Mutating a helical minibinder against the thioredoxin domain of human TMX1

The target is the thioredoxin domain of human thioredoxin-related transmembrane protein 1 (TMX1).

Target sequence: RRSNVRVITDENWRELLEGDWMIEFYAPWCPACQNLQPEWESFAEWGEDLEVNIAKVDVTEQPGLSGRFIITALPTIYHCKDGEFRRYQGPRTKKDFINFISDKEW

Starting binder sequence: MTRRERMIAEDRMLIARFGELAEEFRAKKDKAERAGDPDQFNYNRGMEAEYKRRKRHFQDELAELLQ

Backbone model:
């Protein structure tokens, strides 16, 4: 089954400037990122219904983005609305991601 | 300040910040190796490499801005 998670890179990041986004910064070797992956994929299946784009950035391949956002802990999750970024600091479960978007907790 | 001057200043700050982080994780990697802790060695090696990659990215950008 194809993933509903958009891959964002130093080359296509301008897509983030419009619309609603939830963005995971991760590394493939990071154990917490590996544990998050199924929750993130499951959350992404709700993206169309929630009108939010669900994305990931591989910090090991995207030094521009990871540097500009000064990503020093993994995973790091941001919410973005029309180019305004805020770090998500809630629990890292599908339920809490969905509630965050549904309740507009940003 | 001009946009170019702001980019130069930011790049210099990021270069310094990631240089310090790369050295921090190099030291942690070396400590994990001496302790025989492969999980910490691999983690710290990955972090060192990551911060070196970021430092290089902004060094290249800065070099172009200064031409």

The site centres on a short target helix bearing Pro63, Gly64, Ser66, Gly67 and Arg68. Loops flank it, with Val59 to Glu61 on one side and Ile70 to Leu74 on the other, and Trp29 lies in a neighbouring loop. This surface offers nonpolar side chains, exposed backbone and glycines that allow a close approach.

The binder has 67 residues and meets the site with two helices. On the first, Glu10 and Asp11 form salt bridges with target Arg68, while Leu14 and Phe18 rest against target Ile70. On the second, Arg54, His57 and Phe58 cover the target helix, and the binder's own Glu61 also pairs with target Arg68.

All structures and effects described here come from computation, and none is measured. Each mutant is built on and compared with the reference, the best design so far, which at first is the starting binder.

1. Y51M gives a large predicted gain. Tyr51, on the binder's second helix, lies against target Thr72, whereas methionine only grazes target Ile71. The new contacts arise elsewhere: binder Leu21 and Met47 reach Thr72, and binder Tyr43 hydrogen-bonds to the backbone of target Leu74. The bulky ring may have held its neighbours away from this loop, while a flexible side chain lets them settle. Y51M becomes the reference.

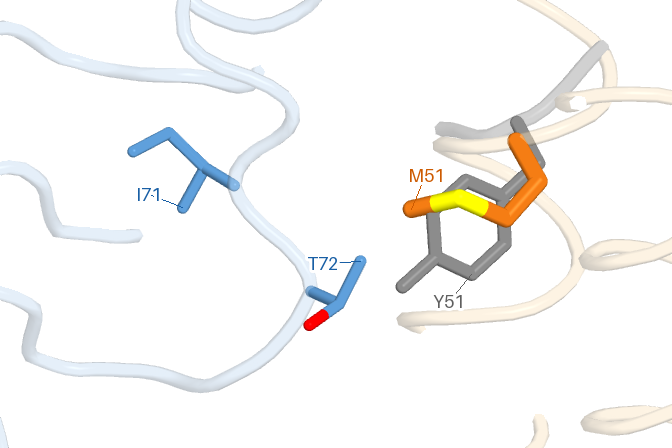
Y51M beside target Ile71 and Thr72, with the old side chain in gray, the new one in orange and target residues in blue. Here and below, any dashes link polar atoms that lie close in one sampled model; only those that persist from model to model count as bonds in the text.

2. F18L/L21T/Y43W brings a large predicted loss. On the binder's first helix, the smaller Leu18 and Thr21 scarcely reach their respective target partners, Gly67 and Thr72. On the second, Trp43 touches target Trp29 and Leu74 but lacks the tyrosine's backbone hydrogen bond. Binder Met47 loses those same target residues, and binder Asp11 loses its salt bridge. Despite new contacts elsewhere, looser packing is a plausible cause, though this mutant cannot assign it to one mutation. The reference stands.

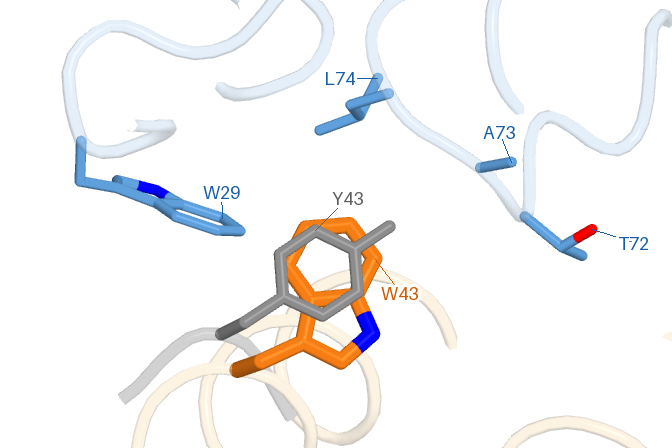
Y43W with target Trp29, Thr72, Ala73 and Leu74.

3. Y43W alone leaves the prediction essentially unchanged. The larger ring gives up the hydrogen bond to target Leu74 but spreads across target Trp29, Ala73 and Leu74, which may compensate. The preceding loss therefore probably stems from F18L, L21T or their combination with the tryptophan. The reference keeps Tyr43.

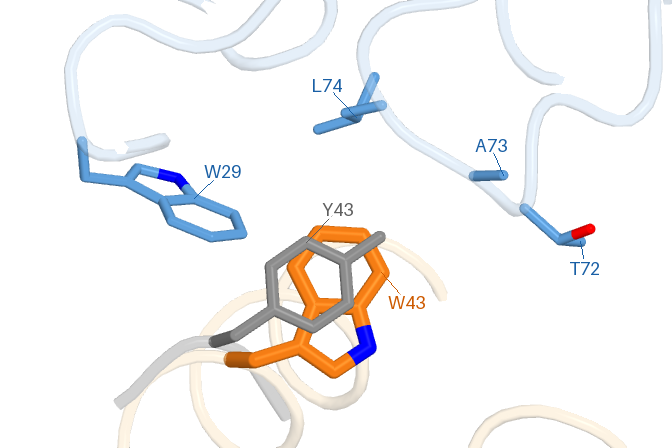
Y43W near target Trp29 and the loop from Thr72 to Leu74.

4. For Y43F/M47L, the result is a predicted loss. Binder Phe43 still meets target Trp29 but has no hydroxyl to offer the backbone of target Leu74. Binder Leu47, branched and shorter than methionine, keeps target Trp29 and Leu74 but loses Thr72. Since Y43W sheds the same hydrogen bond without penalty, the cost may lie in losing it with no added packing, in the shorter reach at position 47, or in both. Neither mutation is kept.

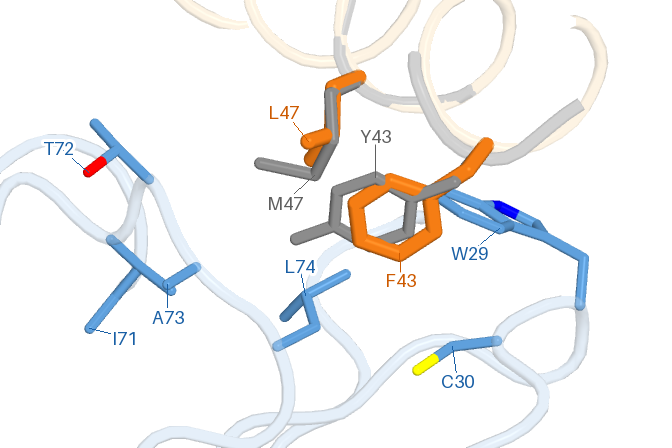
Y43F/M47L with target Trp29, Cys30 and Ile71 to Leu74.

5. A large predicted loss follows M47T/F58Q/E61W. In the reference, binder Met47 spans target Trp29, Thr72 and Leu74, binder Phe58 covers target Gly64, Gly67 and Arg68, and binder Glu61 pairs with that arginine. The mutant cannot be placed reliably on the target, so its contacts are unknown. Making two nonpolar anchors polar while removing a charge partner could plausibly undo the interface, but the effects cannot be separated here. The mutant is set aside.

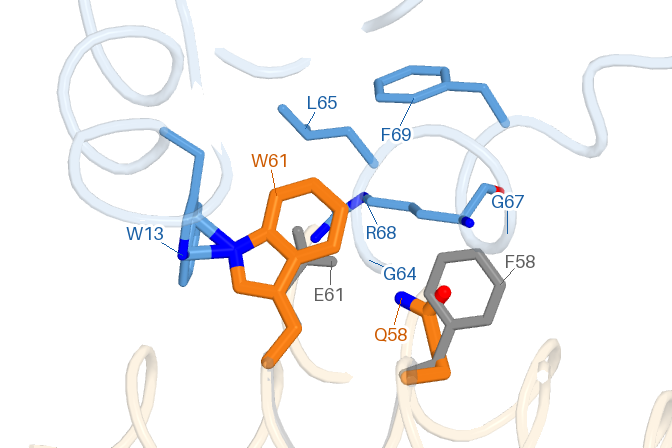
F58Q/E61W, with the old binder laid onto the new pose, near target residues including Gly64, Gly67 and Arg68.

6. E23A makes no appreciable difference to the prediction. Neither glutamate nor alanine at this first-helix position holds a steady contact with the target. Binder Tyr43 slips away from target Trp29, at no evident cost. The reference stays as it is.

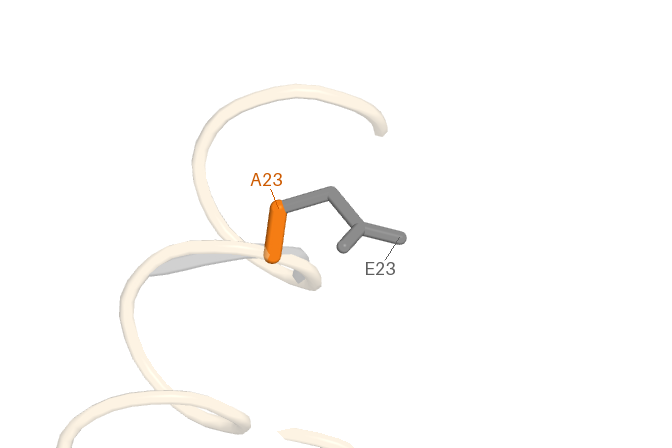
E23A on the binder, with no target residue near enough to draw.

7. L14H is predicted to be about neutral. Leu14, on the binder's first helix, rests on target Ile70, while histidine only brushes target Gly67 and Arg68. Binder Arg17 takes up contact with Ile70, perhaps making good the difference. The salt bridges from binder Glu10 and Asp11 to target Arg68 disappear, as does a hydrogen bond from binder Arg54 to target Ser66, suggesting that these polar links are dispensable here. Leu14 is retained.

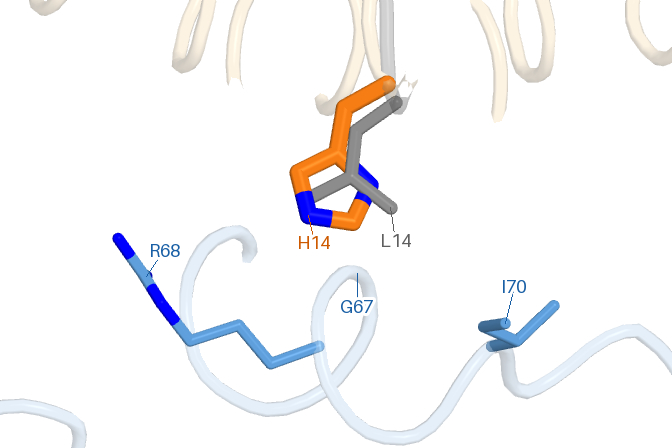
L14H beside target Gly67, Arg68 and Ile70.

8. R17K/R53K yields a slight predicted gain. Both mutations keep the positive charge on a slimmer side chain. On the binder's first helix, Lys17 lies against target Ile70, where arginine had no steady contact. On the second, Lys53 hydrogen-bonds to the backbone of target Thr60, replacing the arginine's glancing contact with target Thr60 and Pro63. Either improvement in fit could account for the gain, and both mutations enter the reference.

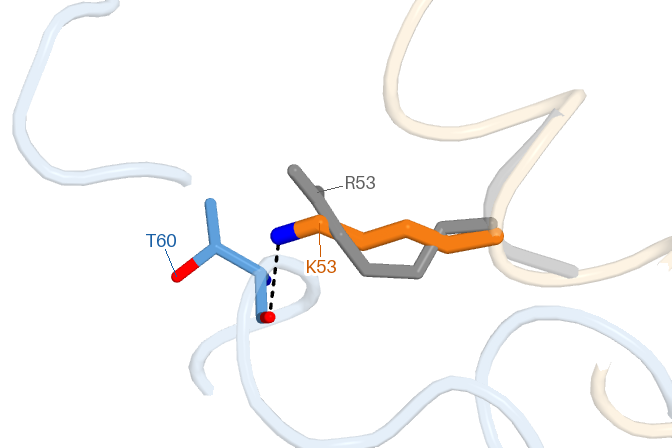
R53K beside target Thr60.

9. With P38K/D39A, the prediction holds level. These positions on the binder's second helix have no lasting target contact before or after mutation. Elsewhere, binder Glu10 leans on target Arg68, and binder Arg3 approaches the like-charged target Arg14, with no evident net effect. The pair is not carried forward.

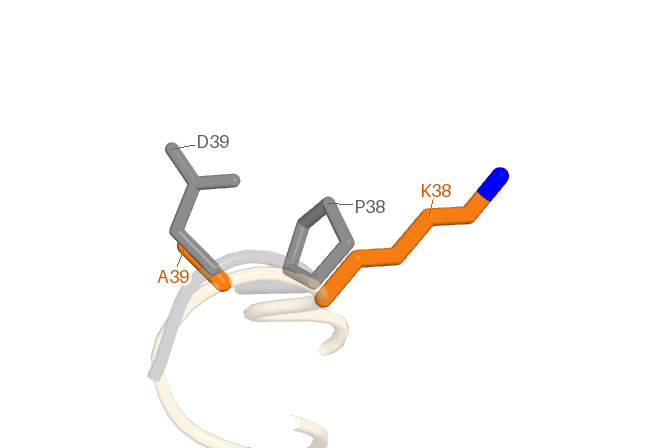
P38K/D39A on the binder, with no target residue close enough to show.

10. F18H/E23A/E50V produces a predicted gain. Binder His18 preserves the phenylalanine's contact with target Gly67, and binder Ala23 remains out of contact. On the second helix, Glu50 touches only target Thr60, whereas Val50 also meets target Val59. Binder Met51 now rests on target Thr72, and binder Lys53 adds contact with target Pro63 and a salt bridge to target Glu61, although binder Arg54 loses its bond to the backbone of target Ser66. Replacing a charge with a nonpolar group beside Val59 is a reasonable explanation, but E50V is not tested alone. All three mutations join the reference.

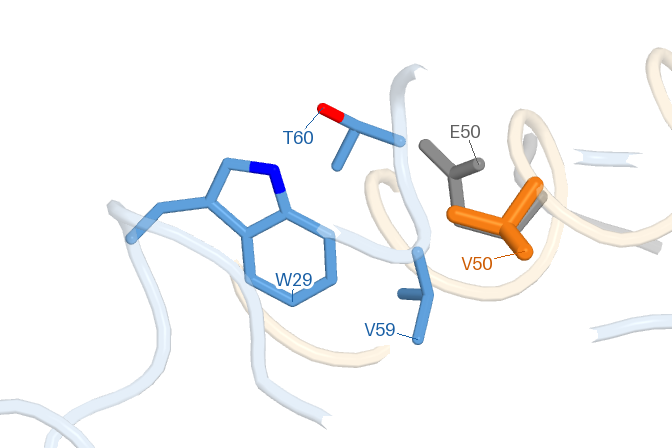
E50V with target Trp29, Val59 and Thr60.

11. G46Y/M47W/V50L shows a slight predicted loss. All three mutations add bulk to the binder's second helix. Tyr46 meets target Trp29 more fully than glycine does, and Trp47 adds target Ile71 and Ala73 to the methionine's contacts. However, binder Leu50 loses target Val59, binder Tyr43 loses target Trp29 and its bond to Leu74, and binder Met51 leaves target Thr72. The larger residues seem to gain contact at their neighbours' expense, and the reference is unchanged.

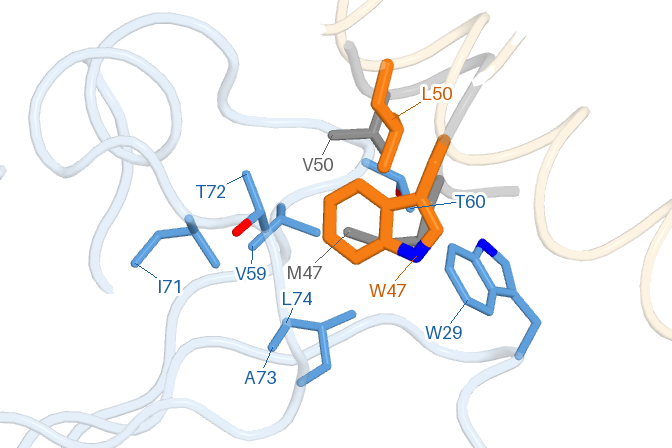
M47W/V50L with target Trp29, Val59, Thr60 and Ile71 to Leu74.

12. V50Y/R54A/E61L gives neither a predicted gain nor a loss. Binder Arg54 lies across the target helix and hydrogen-bonds to target Ser66 and the backbone of Ile71, and alanine surrenders nearly all of this. Binder Tyr50, however, keeps target Val59 and bonds to the backbones of Ser66 and Ile71, apparently taking over the arginine's role. Binder Leu61 cannot form the salt bridge to target Arg68, and the bridge from binder Lys53 to target Glu61 also goes. That tolerance points toward M47T or F58Q in mutant 5, although the backgrounds differ. The reference is retained.

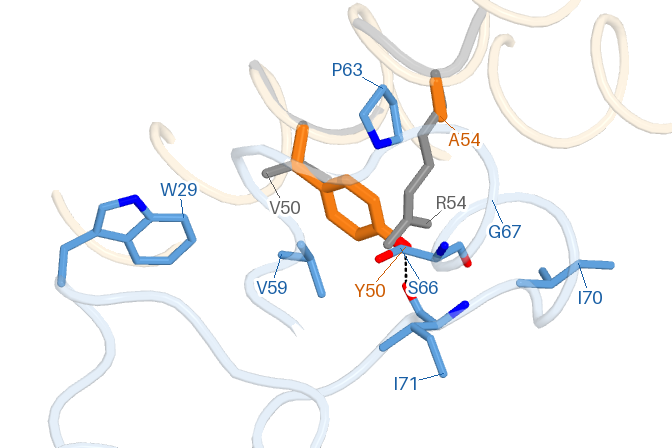
V50Y/R54A among target residues including Val59, Pro63, Ser66 and Ile71.

13. R54N has little predicted effect. The shorter asparagine stays against target Pro63 and Gly67 but loses the hydrogen bonds to target Ser66 and Ile71. Binder Met51 also loses target Thr72, and binder Lys53 its salt bridge. The contacts do not explain why this costs so little, but they suggest that the arginine's bonds are not essential even without a tyrosine to replace them. Arg54 remains in the reference.

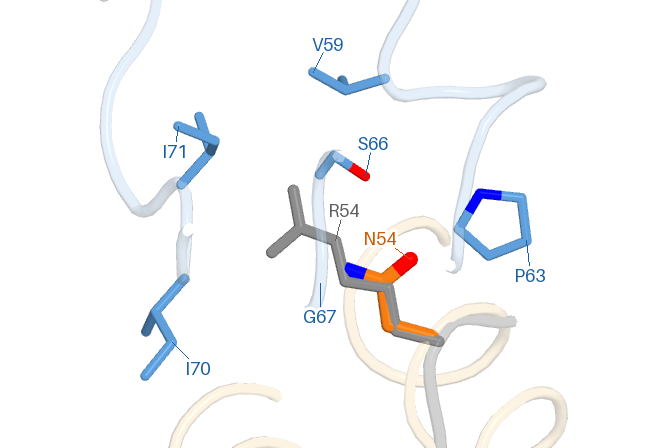
R54N with target Val59, Pro63, Ser66, Gly67, Ile70 and Ile71.

14. R45K/V50Y/R54A is predicted to match the reference, more or less. Binder position 45, on the second helix, makes no steady target contact with either side chain. Binder Tyr50 again bonds to the backbones of target Ser66 and Ile71 as Ala54 withdraws, and binder Lys53 again loses its salt bridge. Binder Glu61 is present this time, yet the outcome resembles that of mutant 12, implying that its charge adds little. These mutations are not adopted.

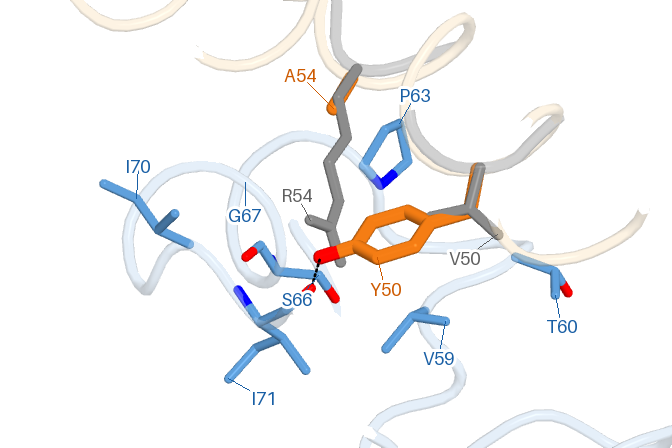
V50Y/R54A near target residues including Val59, Thr60, Ser66 and Ile71.

The best design is mutant 10, which carries R17K/F18H/E23A/E50V/Y51M/R53K. It shows a large predicted gain over the starting binder, and its interface is modelled with confidence.

Final binder sequence: MTRRERMIAEDRMLIAKHGELAAEFRAKKDKAERAGDPDQFNYNRGMEAVMKKRKRHFQDELAELLQ

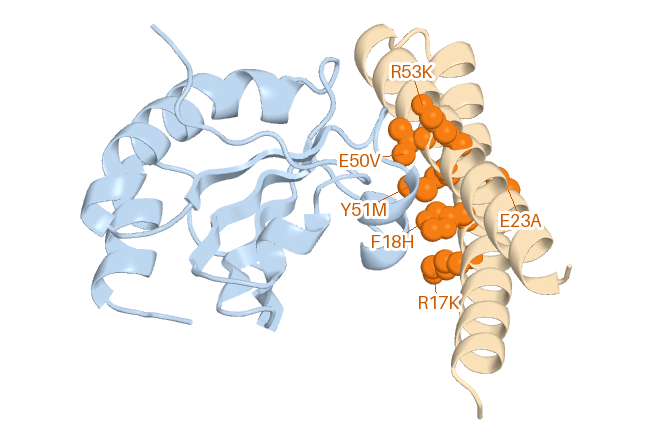
The whole final complex, with the target in pale blue, the binder in pale orange and side chains that differ from the start as orange spheres.

Against this target, the predictions favor closely fitted, mostly nonpolar packing along the binder's second helix. The clearest preference is for flexible methionine over tyrosine at position 51, beside target Thr72. Position 43 accepts tyrosine or tryptophan against target Trp29 and Leu74. Combined mutations also support methionine at 47 between those target residues, valine at 50 beside target Val59, and phenylalanine at 58 over target Gly64 and Gly67. They likewise point to a flat ring at 18, leucine at 21 and, slightly, lysines at 17 and 53.

The predictions are more permissive about polar contacts. Individual salt bridges to target Arg68 can be spared, and binder position 54 accepts asparagine, or alanine alongside Tyr50. The combinations to avoid are those that shrink binder residues 18 and 21, pair Phe43 with Leu47, make 47 and 58 polar, or crowd 46, 47 and 50 with larger side chains.